# Substitutions in an antibody Fv against an Oligella isochorismatase

A helical glutamate, contacted by both antibody chains at once, distinguishes this site on the isochorismatase from Oligella. The sequence shown may be one domain of that protein.

Target: MQEELINIVAKALEIAPEEIAVEDNLMVVGLHSLALMTITEQIAQRYNRPVSFAALMQNPTIQAWEQLLNS

Starting Fv: VH: QVQLVQSGAEVKKPGASVKVSCKASGYTLGGNKIHWVRQAPGQGLEWMGTIFLKVGVANYAQKFQGRVSMTRDTSTSTVYMELSSLRYEDTAVYYCARLDTFIDDITDRVVVTGLLYWGQGTLVTVSS VL: QSVLTQPASVSGSPGQSITISCTGTSSDVRYLNVVSWYQQHPGKAPKLMIYEVSKRASGVSSRFSGSKSGNTASLTISGLQAEDEADYYCFSLANPRLWVFGGGTKLTVL

A model of the two together, with the target as the first chain:
């Protein structure tokens, strides 16, 4: 799941997946409103699970998003 | 066609600051990153940092942390690198360079093209 | 901090093949997946030759090729020519969002 989430974020930010650590604050990486819209859509398609922007932004890290999606 | 045009050469005293501009043309400032690279006389290339143009987020090499600031002006397609507390060792040619990415439609992966476009360089001389 | 180590110099005769190595210090070999190589002639800005290990930049001769094995990336120049005499640099990630150049290699064509 972490590798898949990293690839979703990397595509949305148009950066190399290697630039993203699972513990990184994605705001420091470059997360912004348009990317978050794309990420939310890709998460819904990939995992058949809608997530809110507020839930993702509460702890904007790959680790936190994996925990959220596994709950 | 993408071009990066930098500001002219500067002579500074130790302890001063310098601000080098890099103006992009032939593209929009979408998701591009601009890297700053310097080269002291007779030395190799040294990475200083990047700025993510879309959001203005910058990342700096540890050596320059606290002395360097990278900023952007999207309305003029221009990025700036400011280096403060200048030392004699900061005498170098300063380059801006663009690192591009794209998504491969077949593999659905981000491709990183390296530093394809380089500015002409800006000589900064630090002398008393 | 990760360092990219290159030989200081290499030499070859016209028509020969030479290889320039670029070895990282990180245990995470994925950081070399985005390695790129630059040629620099005196007084000029660097020119991108190879990106993502082995992909040639547009307009670069097929005499230039790149590869990676473990924590070492390599640039190979076949059919060596006088104009290939230049400094060569590798460039890749050292950590997430932190990049580094190798120390550079002076290629001499004898």
């Amino acid at each position: 799941m972490q590798e898949e989430l990293i690839n979703i974020v990397a595509k949305a930010l148009e950066i190399a997946p290697e630039e993203i650590a699972v513990e990184d604050n994605l705001m420091v990486v470059g997360l912004h409103s348009l990317a978050l819209m794309t990420i939310t859509e890709q998460i819904a398609q990939r995992y058949n699970r809608p997530v809110s922007f507020a839930a993702l932004m509460q702890n904007p890290t790959i680790q936190a998003w994996e925990q959220l999606l596994n709950s | 066609q993408v071009q990066l045009v930098q500001s002219g050469a500067e002579v500074k005293k130790p302890g001063a600051s310098v601000k080098v501009s890099c103006k992009a043309s032939g593209y929009t400032l979408g998701g591009n990153k601009i890297h700053w690279v310097r080269q002291a006389p007779g030395q190799g290339l040294e990475w200083m940092g990047t700025i993510f143009l879309k959001v203005g987020v910058a990342n700096y090499a540890q050596k320059f942390q606290g002395r360097v600031s990278m900023t952007r002006d999207t309305s003029t397609s221009t990025v700036y690198m400011e280096l403060s507390s200048l030392r004699y060792e900061d005498t170098a040619v300063y380059y801006c360079a663009r690192l591009d990415t794209f998504i491969d439609d077949i593999t659905d992966r981000v491709v990183v093209t390296g530093l394809l476009y380089w500015g002409q360089g800006t000589l900064v001389t630090v002398s008393s | 901090q990760s360092v990219l180590t290159q030989p200081a110099s290499v030499s070859g005769s016209p028509g020969q093949s030479i290889t320039i190595s670029c070895t990282g210090t990180s245990s995470d070999v994925r950081y070399l997946n985005v390695v790129s190589w630059y040629q620099q002639h005196p007084g000029k800005a660097p020119k991108l030759m190879i990106y993502e290990v082995s992909k040639r930049a547009s307009g670069v001769s097929s005499r230039f090729s790149g590869s990676k094995s473990g924590n070492t990336a390599s640039l190979t120049i076949s059919g060596l020519q006088a104009e290939d005499e230049a400094d060569y640099y590798c460039f890749s990630l050292a950590n997430p969002r932190l990049w580094v150049f190798g120390g550079g290699t002076k290629l001499t064509v004898l």

All structures and binding effects are computed estimates, untested by experiment. Numbering is sequential along each chain; antibody residues are labeled VH or VL, and all others belong to the target. Each mutant is compared with the baseline, the best design so far.

## 1. VH Val55Ile and VH Asp108His

VH Val55 in CDR-H2 rests against Gly30 and His32, while VH Asp108 in CDR-H3 forms a salt bridge with Lys11. The mutant scores below the baseline. The isoleucine keeps both neighbors, but the histidine only grazes Lys11, making the lost charge pair the likelier cause.

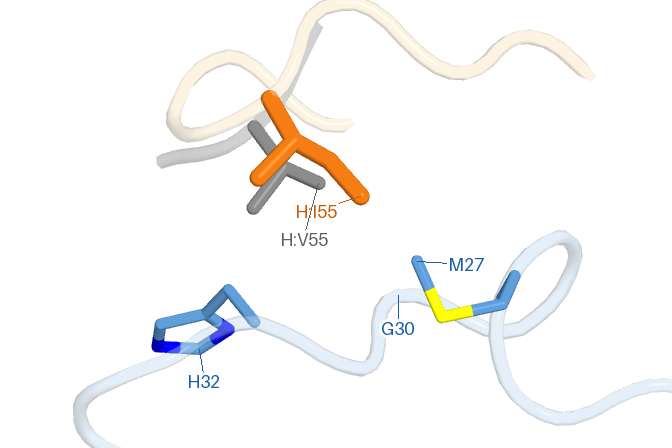
VH Val55Ile beside target Met27, Gly30 and His32, with the old side chain gray, the new one orange and the target blue. The close-ups each come from a single predicted structure, whose polar contacts are dashed; the discussion ignores those that don't recur across predictions.

## 2. VL Arg30Lys and VL Leu93Phe

VL Arg30 in CDR-L1 brushes Glu18, and VL Leu93 in CDR-L3 lies against Glu18 and Glu19. Computed binding goes down. The lysine stays peripheral and the phenylalanine adds Ala16, but VL Asn33 loses its hydrogen bond to Glu18, perhaps displaced by the ring.

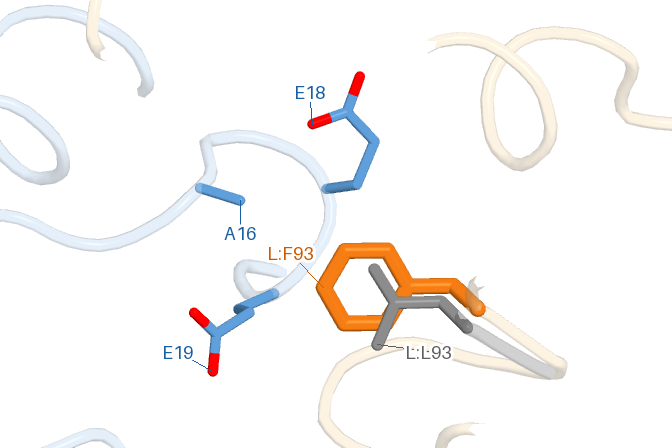
VL Leu93Phe with target Ala16, Glu18 and Glu19.

## 3. VH Asp108Leu and VL Arg97Pro

VH Asp108 pairs with Lys11. VL Arg97 in CDR-L3 pairs with Asp24, hydrogen-bonds to the Glu19 backbone and touches Val29. The calculation strongly disfavors this mutant and finds no reliable binding geometry. Neither replacement can form a salt bridge, so two anchors probably disappear together.

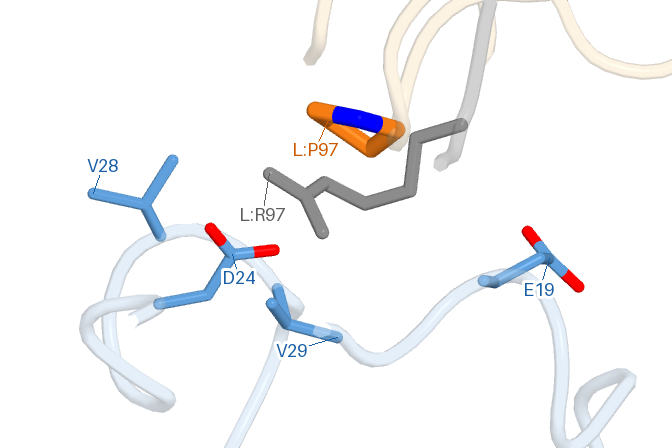
VL Arg97Pro with target Glu19, Asp24, Val28 and Val29.

## 4. VH Asp108Trp and VL Pro96Tyr

Aromatic rings replace VH Asp108, the partner of Lys11, and VL Pro96, which contacts Glu19. The pair is predicted to destabilize the complex. The tryptophan makes a backbone hydrogen bond with Lys11 and the tyrosine also reaches Ile20 and Ala21, apparently too little to repay the salt bridge.

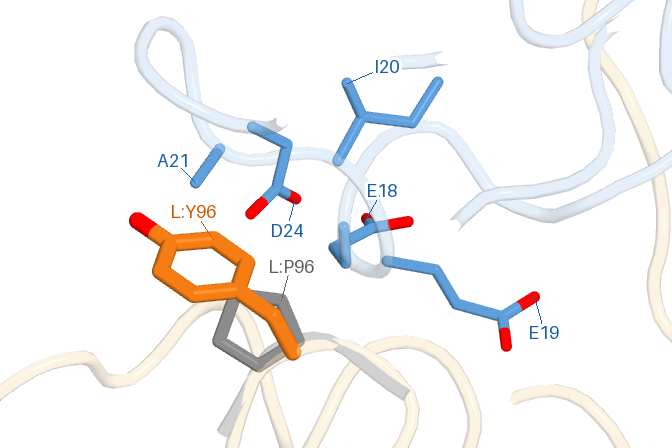
VL Pro96Tyr with target Glu18 through Ala21 and Asp24.

## 5. VH Val110Arg and VL Asn33Ile

VH Val110 in CDR-H3 covers Ala10, Lys11 and Ile15; VL Asn33 hydrogen-bonds to Glu18. This combination scores below the baseline. The arginine bonds to the Lys11 backbone and reaches Glu14 but leaves Ala10, and VH Thr101 lets go of Glu14. The isoleucine touches Glu18 without bonding. Charge on a largely nonpolar patch and the lost hydrogen bonds may both count.

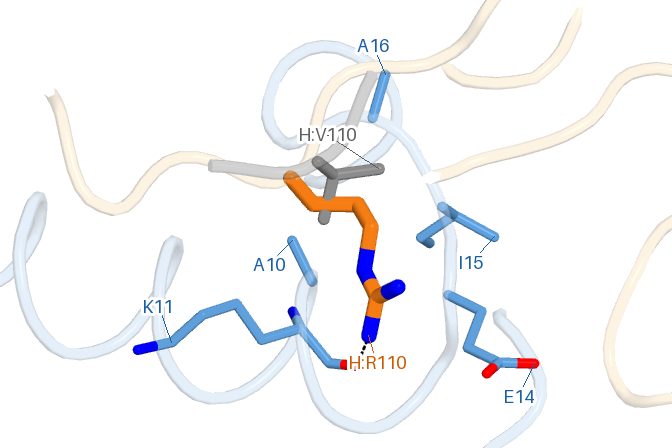
VH Val110Arg with target Ala10, Lys11, Glu14, Ile15 and Ala16.

## 6. VH Lys33Ile and VH Asp108Leu

VH Lys33 in CDR-H1 forms a salt bridge with Glu19, as VH Asp108 does with Lys11. Computed binding falls sharply, and the Fv cannot be placed with confidence. As in mutant 3, removing two charge pairs is the likely reason.

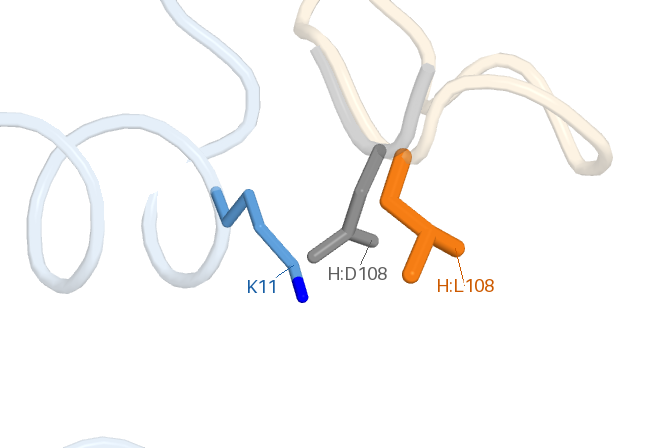
VH Asp108Leu near target Lys11, with the mutant superimposed on the baseline pose.

## 7. VH Lys54Thr and VH Thr101Lys

VH Lys54 in CDR-H2 leans on His32, and VH Thr101 in CDR-H3 contacts Glu14 and bonds to its backbone. The mutant scores far below the baseline. Both positions keep these contacts, and the new lysine even gains a salt bridge with Glu14. Packing loosens between VH Asp108 and Lys11 and between VH Val110 and Ala10, which hardly explains so large a drop.

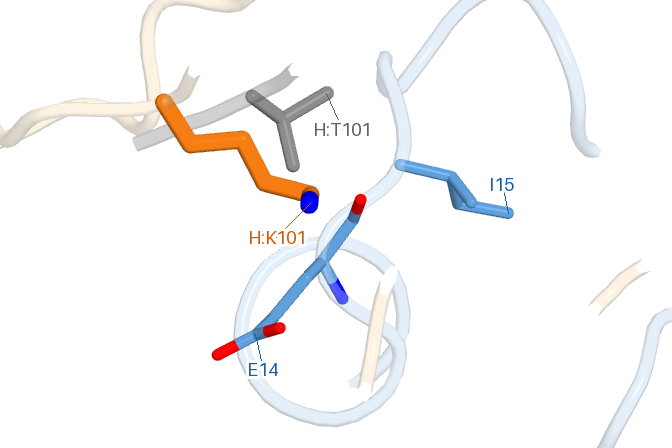
VH Thr101Lys with target Glu14 and Ile15.

## 8. VH Val55Leu and VL Arg30Leu

VH Val55 meets Gly30 and His32, whereas VL Arg30 only skims Glu18. The two leucines are predicted to destabilize the complex severely. Each retains its predecessor's contacts, but VH Phe52 leaves Gly30 and the bond from VL Asn33 to Glu18 breaks. Removing positive charge near an acidic surface may add to the cost.

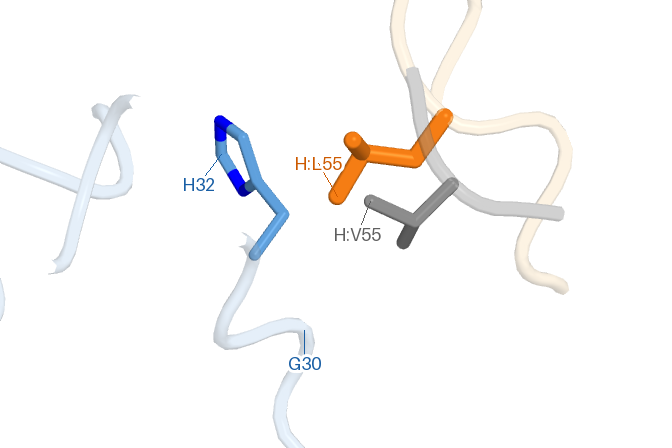
VH Val55Leu with target Gly30 and His32.

## 9. VH Asp108Tyr and VL Leu93Tyr

Tyrosines replace VH Asp108, opposite Lys11, and VL Leu93, against Glu18 and Glu19. Computed binding goes down steeply, and no dependable pose emerges. A lost salt bridge plus crowding by the VL ring would fit mutants 1 and 2.

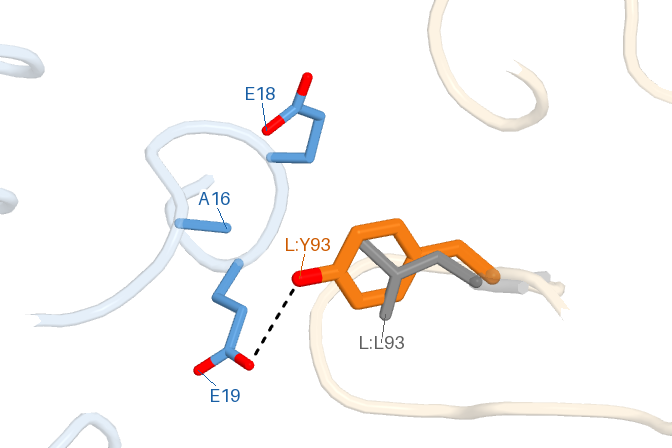
VL Leu93Tyr with target Ala16, Glu18 and Glu19.

## 10. VH Gly31Asp and VH Asp108Leu

VH Gly31 in CDR-H1 has marginal contact with Glu14, and VH Asp108 holds Lys11. The calculation disfavors the mutant. The new aspartate finds no lasting partner, the leucine scarcely reaches Lys11, and VH Val110 slips off Ala10 and Lys11. The salt bridge may help seat neighboring CDR-H3 residues.

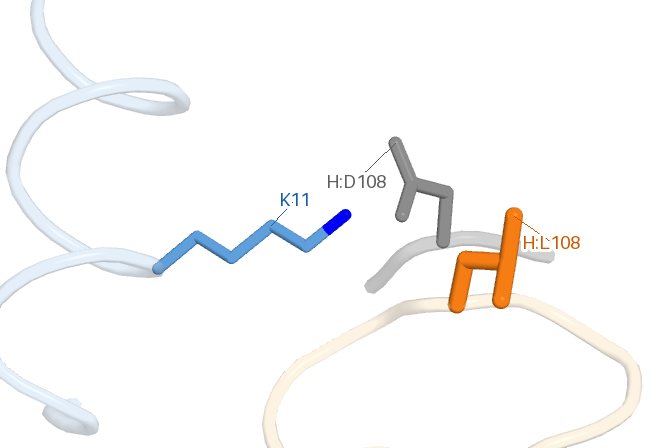
VH Asp108Leu with target Lys11.

## 11. VH Lys33Arg and VH Lys54Leu

VH Lys33 pairs with Glu19, and VH Lys54 lies against His32. The mutant scores above the baseline and replaces it, so both substitutions carry forward. The arginine preserves the salt bridge, while the leucine offers His32 an uncharged surface. VH Phe52 leaves Gly30, but VH Val57 now packs against Val28 and VH Asn59 bonds to its backbone. A better-seated CDR-H2 may explain the gain, though neither substitution can be credited alone.

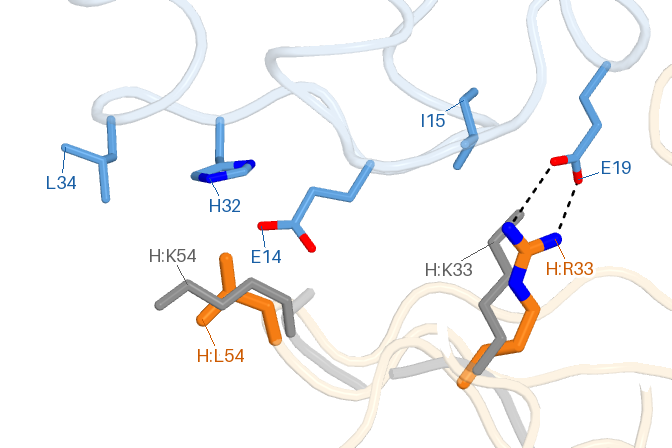
VH Lys33Arg and VH Lys54Leu with target Glu14, Ile15, Glu19, His32 and Leu34.

## 12. VH Gly30Thr and VH Val110Met

VH Gly30 in CDR-H1 makes no consistent contact, and VH Val110 now touches Ala10, Lys11, Glu14 and Ile15. The substitutions are predicted to stabilize the complex, and both enter the baseline. The threonine just reaches Glu14, and the methionine covers the same residues as valine, perhaps more snugly given its flexibility. VH Arg109 gains Pro17 and VH Val112 gains Ile15, although VH Thr101 loses its hydrogen bond to Glu14.

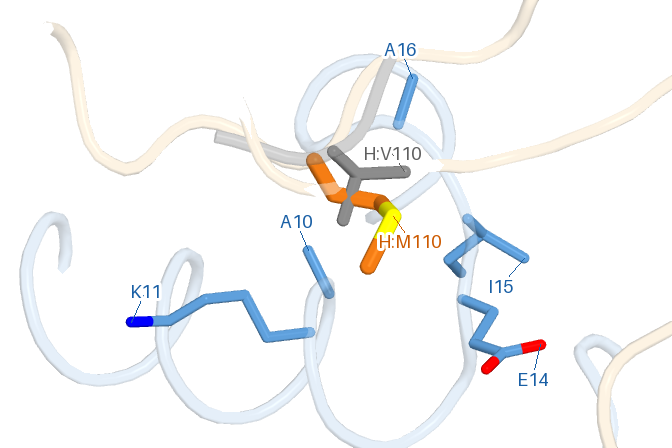
VH Val110Met with target Ala10, Lys11, Glu14, Ile15 and Ala16.

## 13. VH Thr101Lys and VH Arg109Tyr

VH Thr101 touches Glu14; VH Arg109 in CDR-H3 lies on Pro17 and pairs with Glu18. Computed binding goes down. The lysine stays on Glu14, while the tyrosine turns toward Glu3 and Asn7. VH Arg33 also abandons Glu19, so the loss of two salt bridges probably outweighs the new contacts.

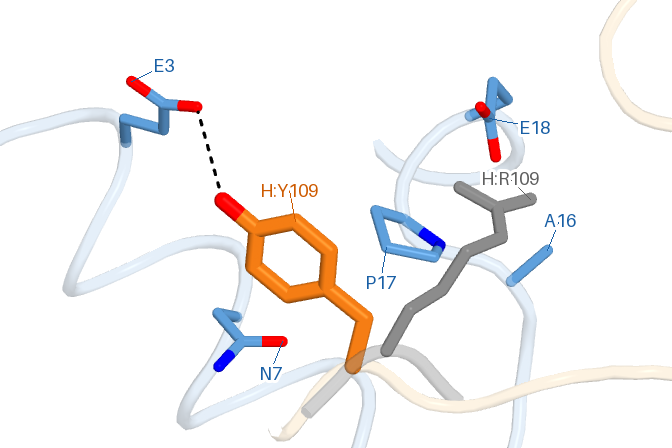
VH Arg109Tyr with target Glu3, Asn7, Ala16, Pro17 and Glu18.

## 14. VH Ala58Thr and VH Met110Val

VH Ala58 in CDR-H2 has no regular target partner, while VH Met110 spans Ala10, Lys11, Glu14 and Ile15. The result scores below the baseline. The valine trades Glu14 for Ala16. The threonine makes no steady contact, yet its loop loses packing on Val28, Val29 and Gly30, so the reversion to valine may not be solely responsible.

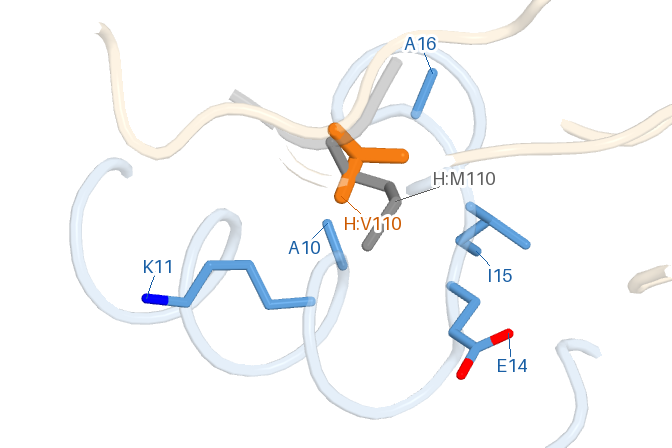
VH Met110Val with target Ala10, Lys11, Glu14, Ile15 and Ala16.

## 15. VH Phe52Tyr and VH Thr113Ile

VH Phe52 in CDR-H2 sits against Ile15 and Val29, and VH Thr113 in CDR-H3 has no persistent contact. This mutant is strongly disfavored by the calculation. The isoleucine remains unengaged, while the tyrosine shifts to Gly30 and bonds to the Leu13 backbone. VH Asn59 loses its bond to Val28. The added hydroxyl may pull the ring from its nonpolar seat.

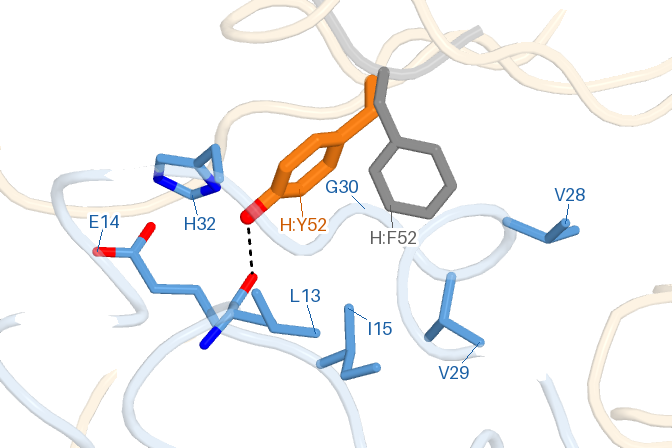
VH Phe52Tyr with target Leu13, Glu14, Ile15, Val28, Val29, Gly30 and His32.

## The resulting design and the target's preferences

Mutant 12 is the best design overall, carrying VH Gly30Thr, VH Lys33Arg, VH Lys54Leu and VH Val110Met. It scores above the starting Fv, and its interface is predicted with confidence.

Final Fv: VH: QVQLVQSGAEVKKPGASVKVSCKASGYTLTGNRIHWVRQAPGQGLEWMGTIFLLVGVANYAQKFQGRVSMTRDTSTSTVYMELSSLRYEDTAVYYCARLDTFIDDITDRMVVTGLLYWGQGTLVTVSS VL: QSVLTQPASVSGSPGQSITISCTGTSSDVRYLNVVSWYQQHPGKAPKLMIYEVSKRASGVSSRFSGSKSGNTASLTISGLQAEDEADYYCFSLANPRLWVFGGGTKLTVL

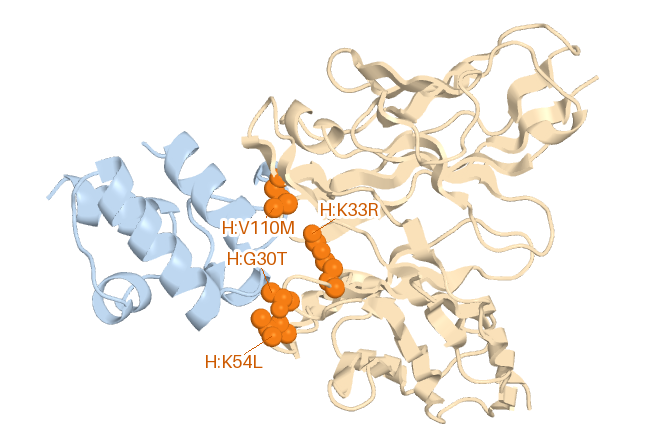
The final complex, with the target pale blue, the Fv pale orange and side chains that differ from the start as orange spheres.

Because substitutions come in pairs, single-position preferences are inferences. The predictions favor complementary charges: VH Arg33 with Glu19, VH Arg109 with Glu18, VL Arg97 with Asp24, and VH Asp108 with Lys11. Every mutant lacking that aspartate scores below its baseline. Glu18 also appears to want a hydrogen-bond donor such as VL Asn33.

The remaining surface favors nonpolar side chains: VH Met110 over Ala10 and Ile15, VH Phe52 on Ile15 and Val29, VH Leu54 and VH Val55 at His32, and VH Val57 on Val28, whose backbone bonds to VH Asn59.

The predictions argue against exchanging salt bridges for bulk, placing aromatic rings at VL 93, enlarging VH Val55, adding a hydroxyl to VH Phe52, or introducing positive charge at VH 101 or VH 110.